# Tuning a minibinder against an immunity MXAN-0049 domain-containing protein

The target is an immunity MXAN-0049 protein domain-containing protein from Bacillota.

Target sequence: MLWIWSVPDNFPNNKIGEYVKESGTDRFIFREGRLLTENINPPKVVFECSEDELTDVLPNSGHLILVSRKVLEILEKECPQDIQAFNANIYIGDKKIPNYCLINVVNSLGVVNKEESEFTSIKGTNAILKFDKIIYRFNNLPNKHHIVRNADYKSHVIVSDNIKDAFKKNGVHGVEFN

Starting binder: FSVQDLADGLDFLGELRKVGPKYIMRELLIEVYLAHKAEVETEEQRQILEKMVDEFRKKHGLPHV

This is the structural model for those sequences.
């Protein structure tokens, strides 16, 4: 099955990181679903929670994929060809927090059956605002991919059962698969 | 690029805010912004886009796009 890498339902707002605009590489580069060959300066993300409250996946207002070293190791085992990893640039107050990574998903795939799906469009454009009902073109991701950027709606990162099951088995917190 | 279409899109987001969680509105604002940014052809249009989106995000307590 295909799953959306999502923020957990009822995730505490004070644990969501605040992206700092113009602090590094443009955050929208990380949603393109391509291999990044340019120099990357990871954007800054600031948390108001305590270090003990940080989860393995760090939801944030920049929509960046921020993960612990534990999660990076799972992704490198399951799908090394689907990701790039960079050091994260995250803070609590003035303290830089070590051992988190910024993940870039290097493949983009059209996964939506637009004919059977229901969505709201952005007036005056060809873009999708949101889905009311998602129907996928595939039962499973092709070509042994396990994580892709949704080319039809780039806010969505799509994962396989392999990723969902590996995260559950390892007790990964800070992400929900919908 | 249409100022009226952008205004209508932002008004629709404001109505959705009344029924949805705040972090979902952050995602939707990004999609509205990027969709209209792709239609910008002049610096004057860019300034209008940035101003309208910035006013909307401030009104709703949302982060920068």
């Amino acid at each position: 099955m295909l799953w959306i890498w999502s923020v957990p339902d009822n995730f505490p707002n004070n644990k969501i990181g605040e992206y700092v605009k113009e602090s590094g590489t443009d955050r929208f580069i990380f949603r393109e679903g391509r291999l990044l060959t340019e120099n990357i300066n990871p954007p800054k993300v600031v948390f108001e929670c305590s270090e003990d409250e940080l989860t393995d996946v760090l939801p944030n207002s920049g929509h960046l994929i921020l993960v612990s070293r534990k999660v990076l190791e799972i992704l490198e085992k399951e799908c090394p060809q689907d990701i790039q990893a960079f050091n994260a640039n995250i803070y609590i107050g003035d303290k830089k927090i070590p051992n988190y990574c910024l993940i870039n998903v290097v493949n983009s795939l059209g996964v939506v059956n637009k004919e059977e799906s229901e969505f709201t469009s952005i007036k005056g454009t060809n873009a999708i605002l949101k889905f009311d009902k998602i129907i996928y073109r595939f039962n499973n991701l092709p070509n042994k991919h396990h994580i892709v950027r949704n080319a039809d709606y780039k806010s969505h990162v799509i994962v396989s059962d392999n990723i969902k099951d590996a995260f559950k088995k390892n007790g990964v917190h800070g992400v929900e698969f919908n | 690029f249409s100022v009226q279409d952008l205004a209508d899109g932002l008004d629709f987001l404001g109505e959705l805010r009344k029924v949805g969680p705040k972090y979902i509105m952050r995602e939707l604002l990004i999609e509205v912004y990027l969709a209209h940014k792709a239609e910008v052809e002049t610096e004057e249009q860019r300034q209008i886009l940035e101003k309208m989106v910035d006013e909307f995000r401030k009104k709703h307590g949302l982060p920068h796009v």

Every structure and binding outcome described here is computed, and none is measured.

## Helix 2 and the flanking contacts of helix 1

Following L34D, the complex with the target is predicted to be far less stable. In the starting binder, which serves as the parent until a mutant outperforms it, L34 on helix 2 rests against target F28 and R31. The mutant cannot be placed reliably on the target. Aspartate is short and charged, and probably cannot replace leucine against an aromatic ring, even with an arginine nearby.

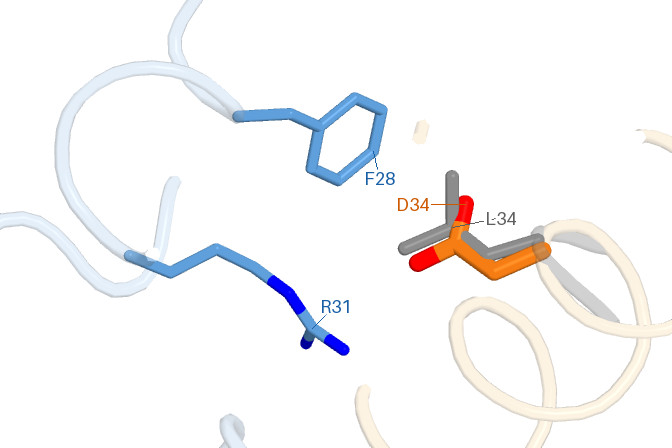
L34D laid onto the parent's pose near target F28 and R31, with the old side chain gray, the new one orange and target residues blue. Each close-up shows one of several predicted models, with close polar atoms joined by dashes; the text goes by what most predictions agree on, which may be fewer bonds.

The D5E/L13V/V32A mutant is predicted to bind much less strongly than the parent. On the parent's helix 1, D5 meets target K123 and G124, and L13 meets target L129; on helix 2, V32 lies against target I122. No dependable pose emerges for the mutant. Shortening two nonpolar side chains may leave gaps, but no single substitution can be blamed.

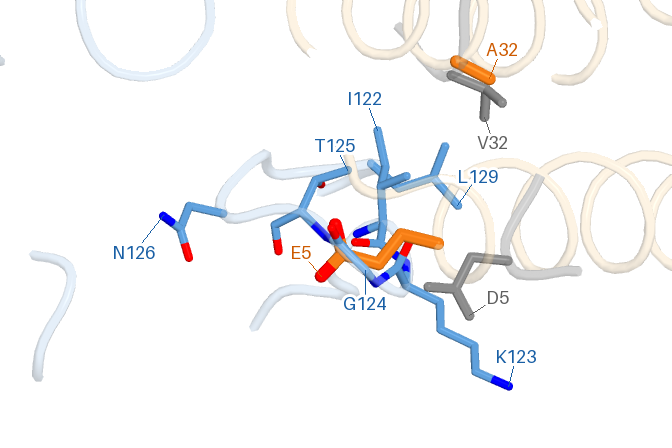
D5E and V32A laid onto the parent's pose, with target I122, K123, G124 and L129.

Judged against the parent, the E31L mutant's modelled hold on the target is far looser. E31, on helix 2, forms a salt bridge with target R31, hydrogen-bonds to target S155 and leans on target Y153. Leucine instead contacts target F28, and the binder adopts a different pose. The polar bonds of glutamate therefore seem to help position the helix.

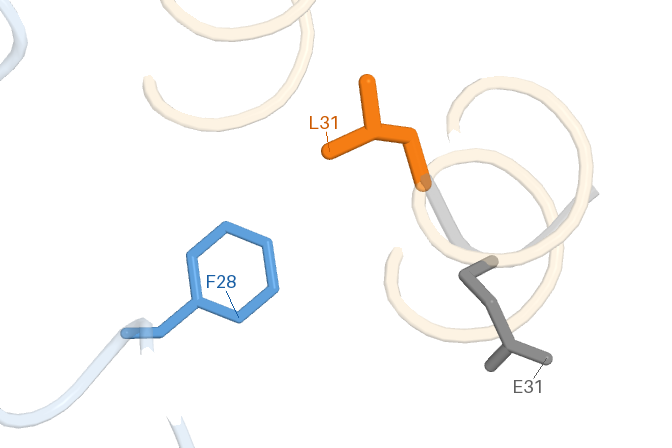
E31L beside target F28, with the parent laid onto the mutant's pose.

With D5Y, the binder is expected to end up binding worse. Tyrosine touches target K123 and G124 just as aspartate does, but binder H64 loses its backbone hydrogen bond to target R27. Removing a negative charge near the lysine may also matter, although the local contacts do not explain the decline.

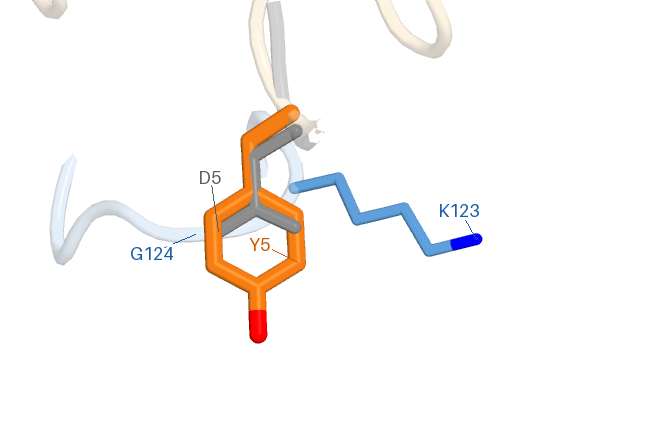
D5Y beside target K123 and G124.

For L34E, the predicted verdict is a large loss. The parent's leucine covers target F28 and R31, whereas the mutant has no well-defined placement. Glutamate reaches farther than aspartate yet also fares badly, which suggests that position 34 needs nonpolar surface more than a charge partner for the arginine.

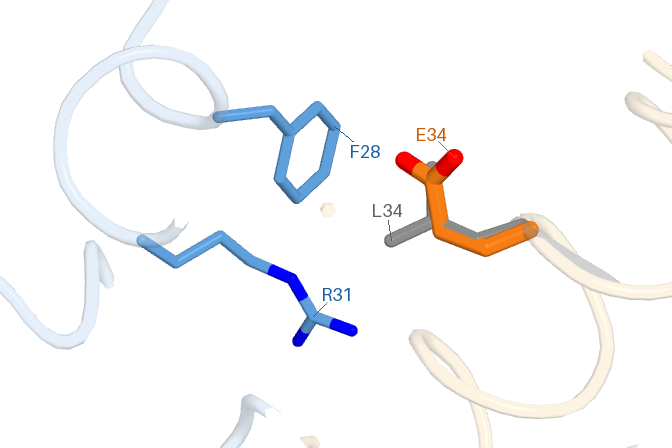
L34E laid onto the parent's pose, with target F28 and R31.

Following L16E, the computed complex is much less stable. L16, on helix 1, lies against target K130, and the mutant's position is uncertain. An acid may look like a natural partner for lysine, but lysine also has a long hydrocarbon stem, which leucine plausibly suits better.

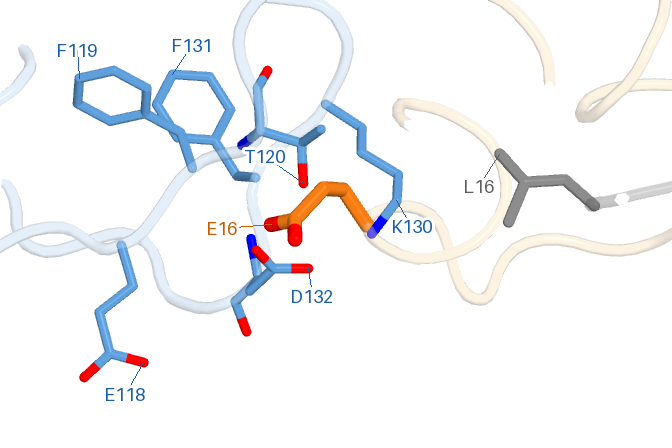
L16E laid onto the parent's pose, with target T120, K130 and D132 among the surrounding residues.

The V32R mutant is expected to bind far less strongly than the parent. Valine makes a compact nonpolar contact with target I122, and no trustworthy arrangement is found with arginine. A long, charged side chain is probably hard to accommodate here.

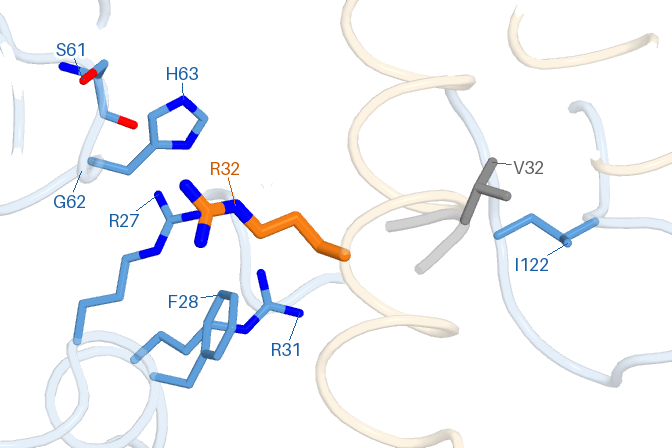
V32R laid onto the parent's pose, with target residues including F28, R31 and I122.

Against the parent, the Y23A/E27Q/L28I mutant has a much looser predicted hold. On the parent's helix 2, Y23 touches target V7, and L28 meets target L129 and K130. Binder E27 sits against target H63 and S155 and hydrogen-bonds to target Y153. The mutant lacks a reliable pose, and the effects of losing a ring, removing a charge and moving a branch cannot be separated.

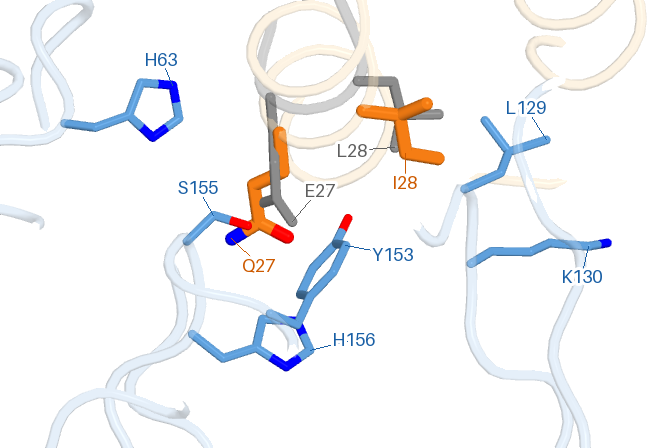
E27Q and L28I, with target H63, L129, K130, Y153 and S155.

As for F12V/E31A/Y33W, the binder is modelled as binding far worse. In the parent, F12 on helix 1 covers target T120 and L129, E31 bonds to target R31 and S155, and Y33 only grazes target F28. The new contacts are uncertain. The result agrees with the importance of glutamate suggested by E31L, but either aromatic substitution could contribute.

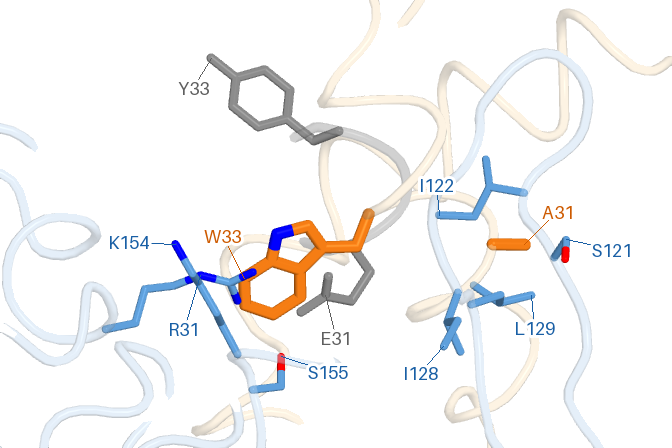
E31A and Y33W laid onto the parent's pose, with target R31, I122, L129 and S155.

## Facing the target segment from I122 to L129, and the patch at Y153

For A35L, the computed verdict is a large loss. A35, on helix 2, fits against target I122 and T125, and the mutant cannot be positioned with confidence. Leucine keeps the nonpolar character but adds bulk, so limited room is the likely cause.

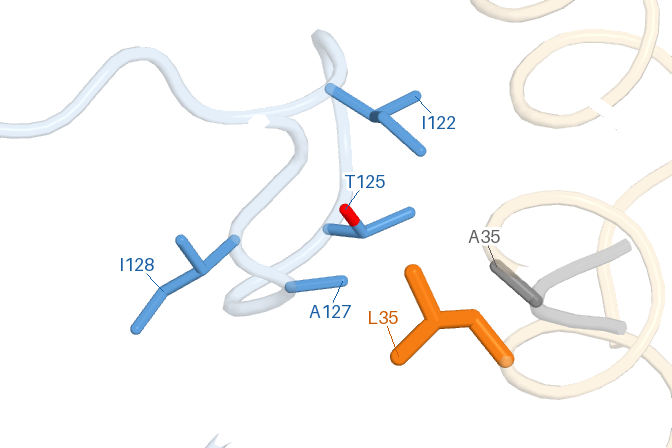
A35L beside target I122, T125, A127 and I128.

Following L13I, the complex is predicted to be less stable. Leucine reaches target L129, while isoleucine makes no consistent contact with the target. Binder F12 gains contact with target K130, and binder E31 gains a hydrogen bond to the backbone of target S155, but these do not compensate. Because leucine and isoleucine are isomers, shape appears to matter here as well as hydrophobicity.

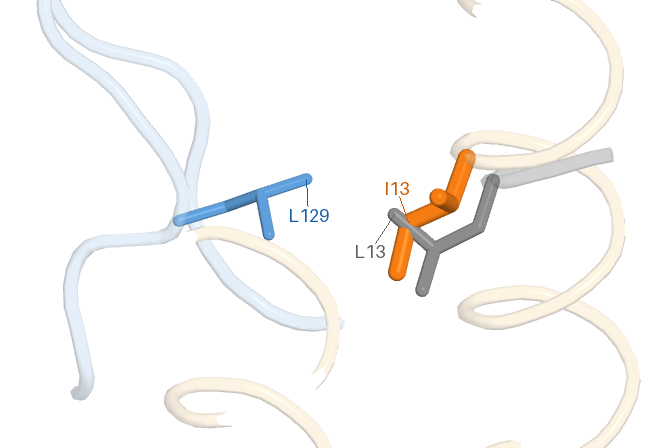
L13I beside target L129.

The E27F mutant is predicted to bind much more weakly than the parent. Glutamate lies against target H63 and S155 and hydrogen-bonds to target Y153; with phenylalanine, no clear pose is found. A bulky, rigid ring probably fits poorly among these polar groups.

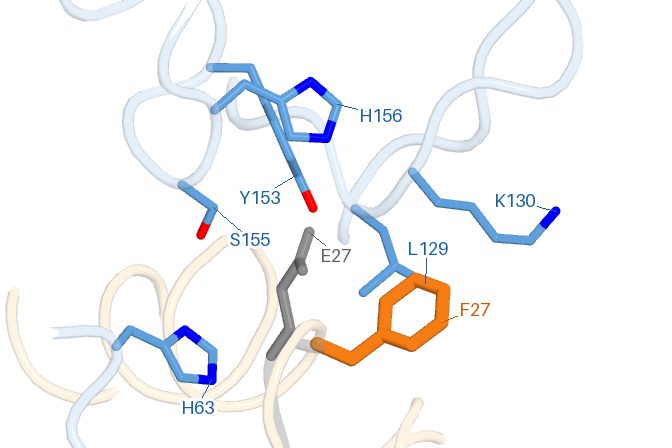
E27F laid onto the parent's pose, with target H63, Y153, S155 and H156.

Judged against the parent, the E39Q mutant's modelled hold is firmer. E39, on helix 2, has no lasting contact with the target, whereas glutamine hydrogen-bonds to the backbone of target G124. An amide can donate a hydrogen bond and a carboxylate cannot, which may explain the difference. The E39Q mutant becomes the parent.

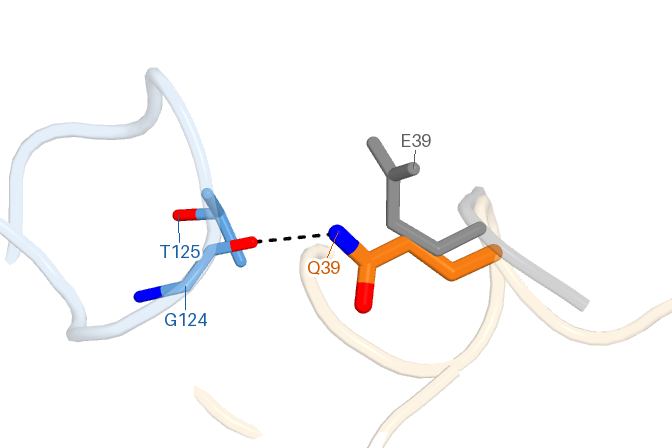
E39Q beside target G124 and T125.

## The early turns of helix 2

With L28R, the binder is expected to bind about as well as before. Arginine keeps leucine's contacts with target L129 and K130, presumably through its hydrocarbon stem. Elsewhere, binder E27 gains packing against target Y153 while binder L13 loses touch with target L129. The substitution is not carried forward.

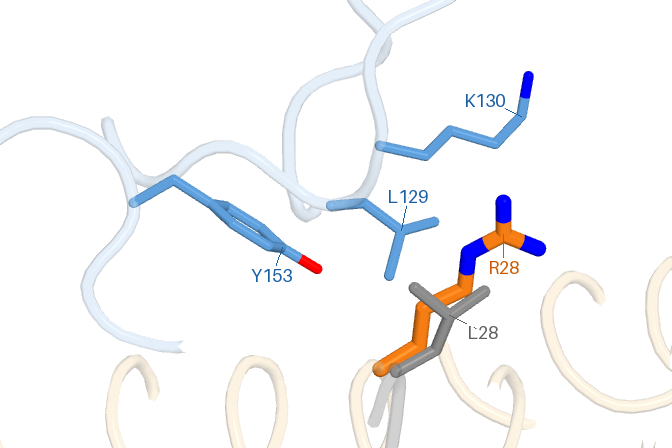
L28R beside target L129, K130 and Y153.

For R26S, the predicted verdict is a large gain. Arginine rests on target I16, whereas serine hydrogen-bonds to target H63. Binder E27 gives up its hydrogen bonds to target Y153 and H156, so these appear dispensable in this setting. A small hydroxyl may suit the histidine's surroundings better than a long, charged side chain. R26S joins E39Q in the parent.

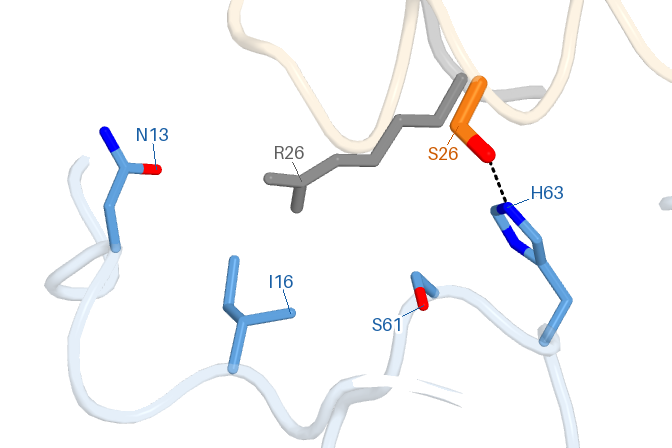
R26S beside target N13, I16, S61 and H63.

Following G20Y/E27Q/I30T, the modelled complex is more stable. In a binder loop, G20 has no regular partner, and Y20 only brushes target K130. Q27 keeps the contact with target S155 and restores a hydrogen bond to target Y153. I30 lies against target F28 and H63; T30 keeps the former contact, drops the latter and hydrogen-bonds to target R27. Binder H64 and V65 lose their backbone hydrogen bonds to that arginine.

The new bonds from helix 2 may outweigh those lost from the tail, but no one substitution can take the credit, and E27Q also occurs in the poorly ranked Y23A/E27Q/L28I mutant. G20Y, E27Q and I30T are kept together.

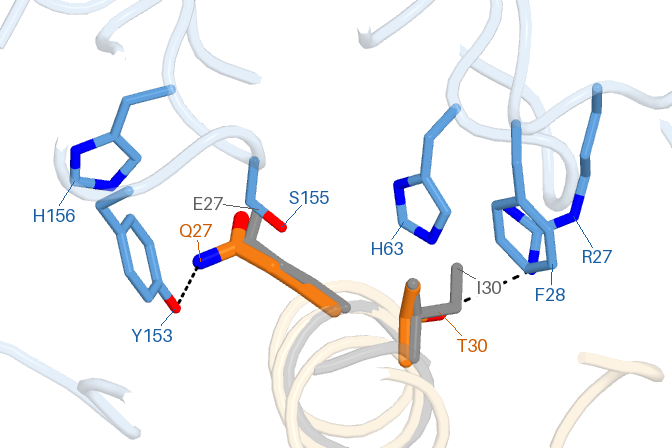
E27Q and I30T, with target R27, F28, H63, Y153 and S155.

## The interface as a whole

The best design is G20Y/R26S/E27Q/I30T/E39Q. It is predicted to bind far better than the starting binder, and its interface is modelled with confidence.

Best binder: FSVQDLADGLDFLGELRKVYPKYIMSQLLTEVYLAHKAQVETEEQRQILEKMVDEFRKKHGLPHV

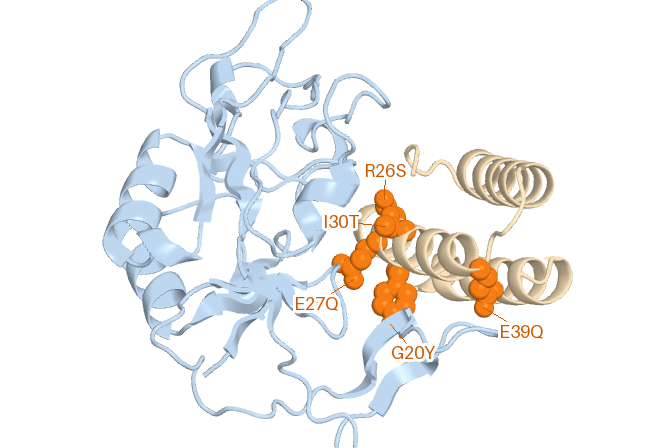
The whole complex, with the target pale blue, the binder pale orange and side chains that differ from the start as orange spheres.

The predictions favor closely fitted nonpolar side chains on the binder: L34 against target F28 and R31, V32 and a small A35 against target I122, L13 against target L129, and L16 against target K130. Binder F12 and Y23 also remain in the interface, though neither is tested alone. Position 28 accepts either leucine or arginine.

Among polar groups, the predictions favor binder E31 paired with target R31 and S155, and aspartate over tyrosine at position 5. They also favor neutral hydrogen-bonding side chains: S26 for target H63 and Q39 for the backbone of target G124. Binder Q27 and T30, which bond to target Y153 and R27 respectively, are supported only as a set with Y20.

The substitutions that the predictions disfavor are acids at binder positions 16 and 34, arginine at 32, leucine at 31 or 35, phenylalanine at 27 and isoleucine at 13. In particular, a nearby lysine or arginine on this target is a poor reason to exchange a packed leucine for an acid.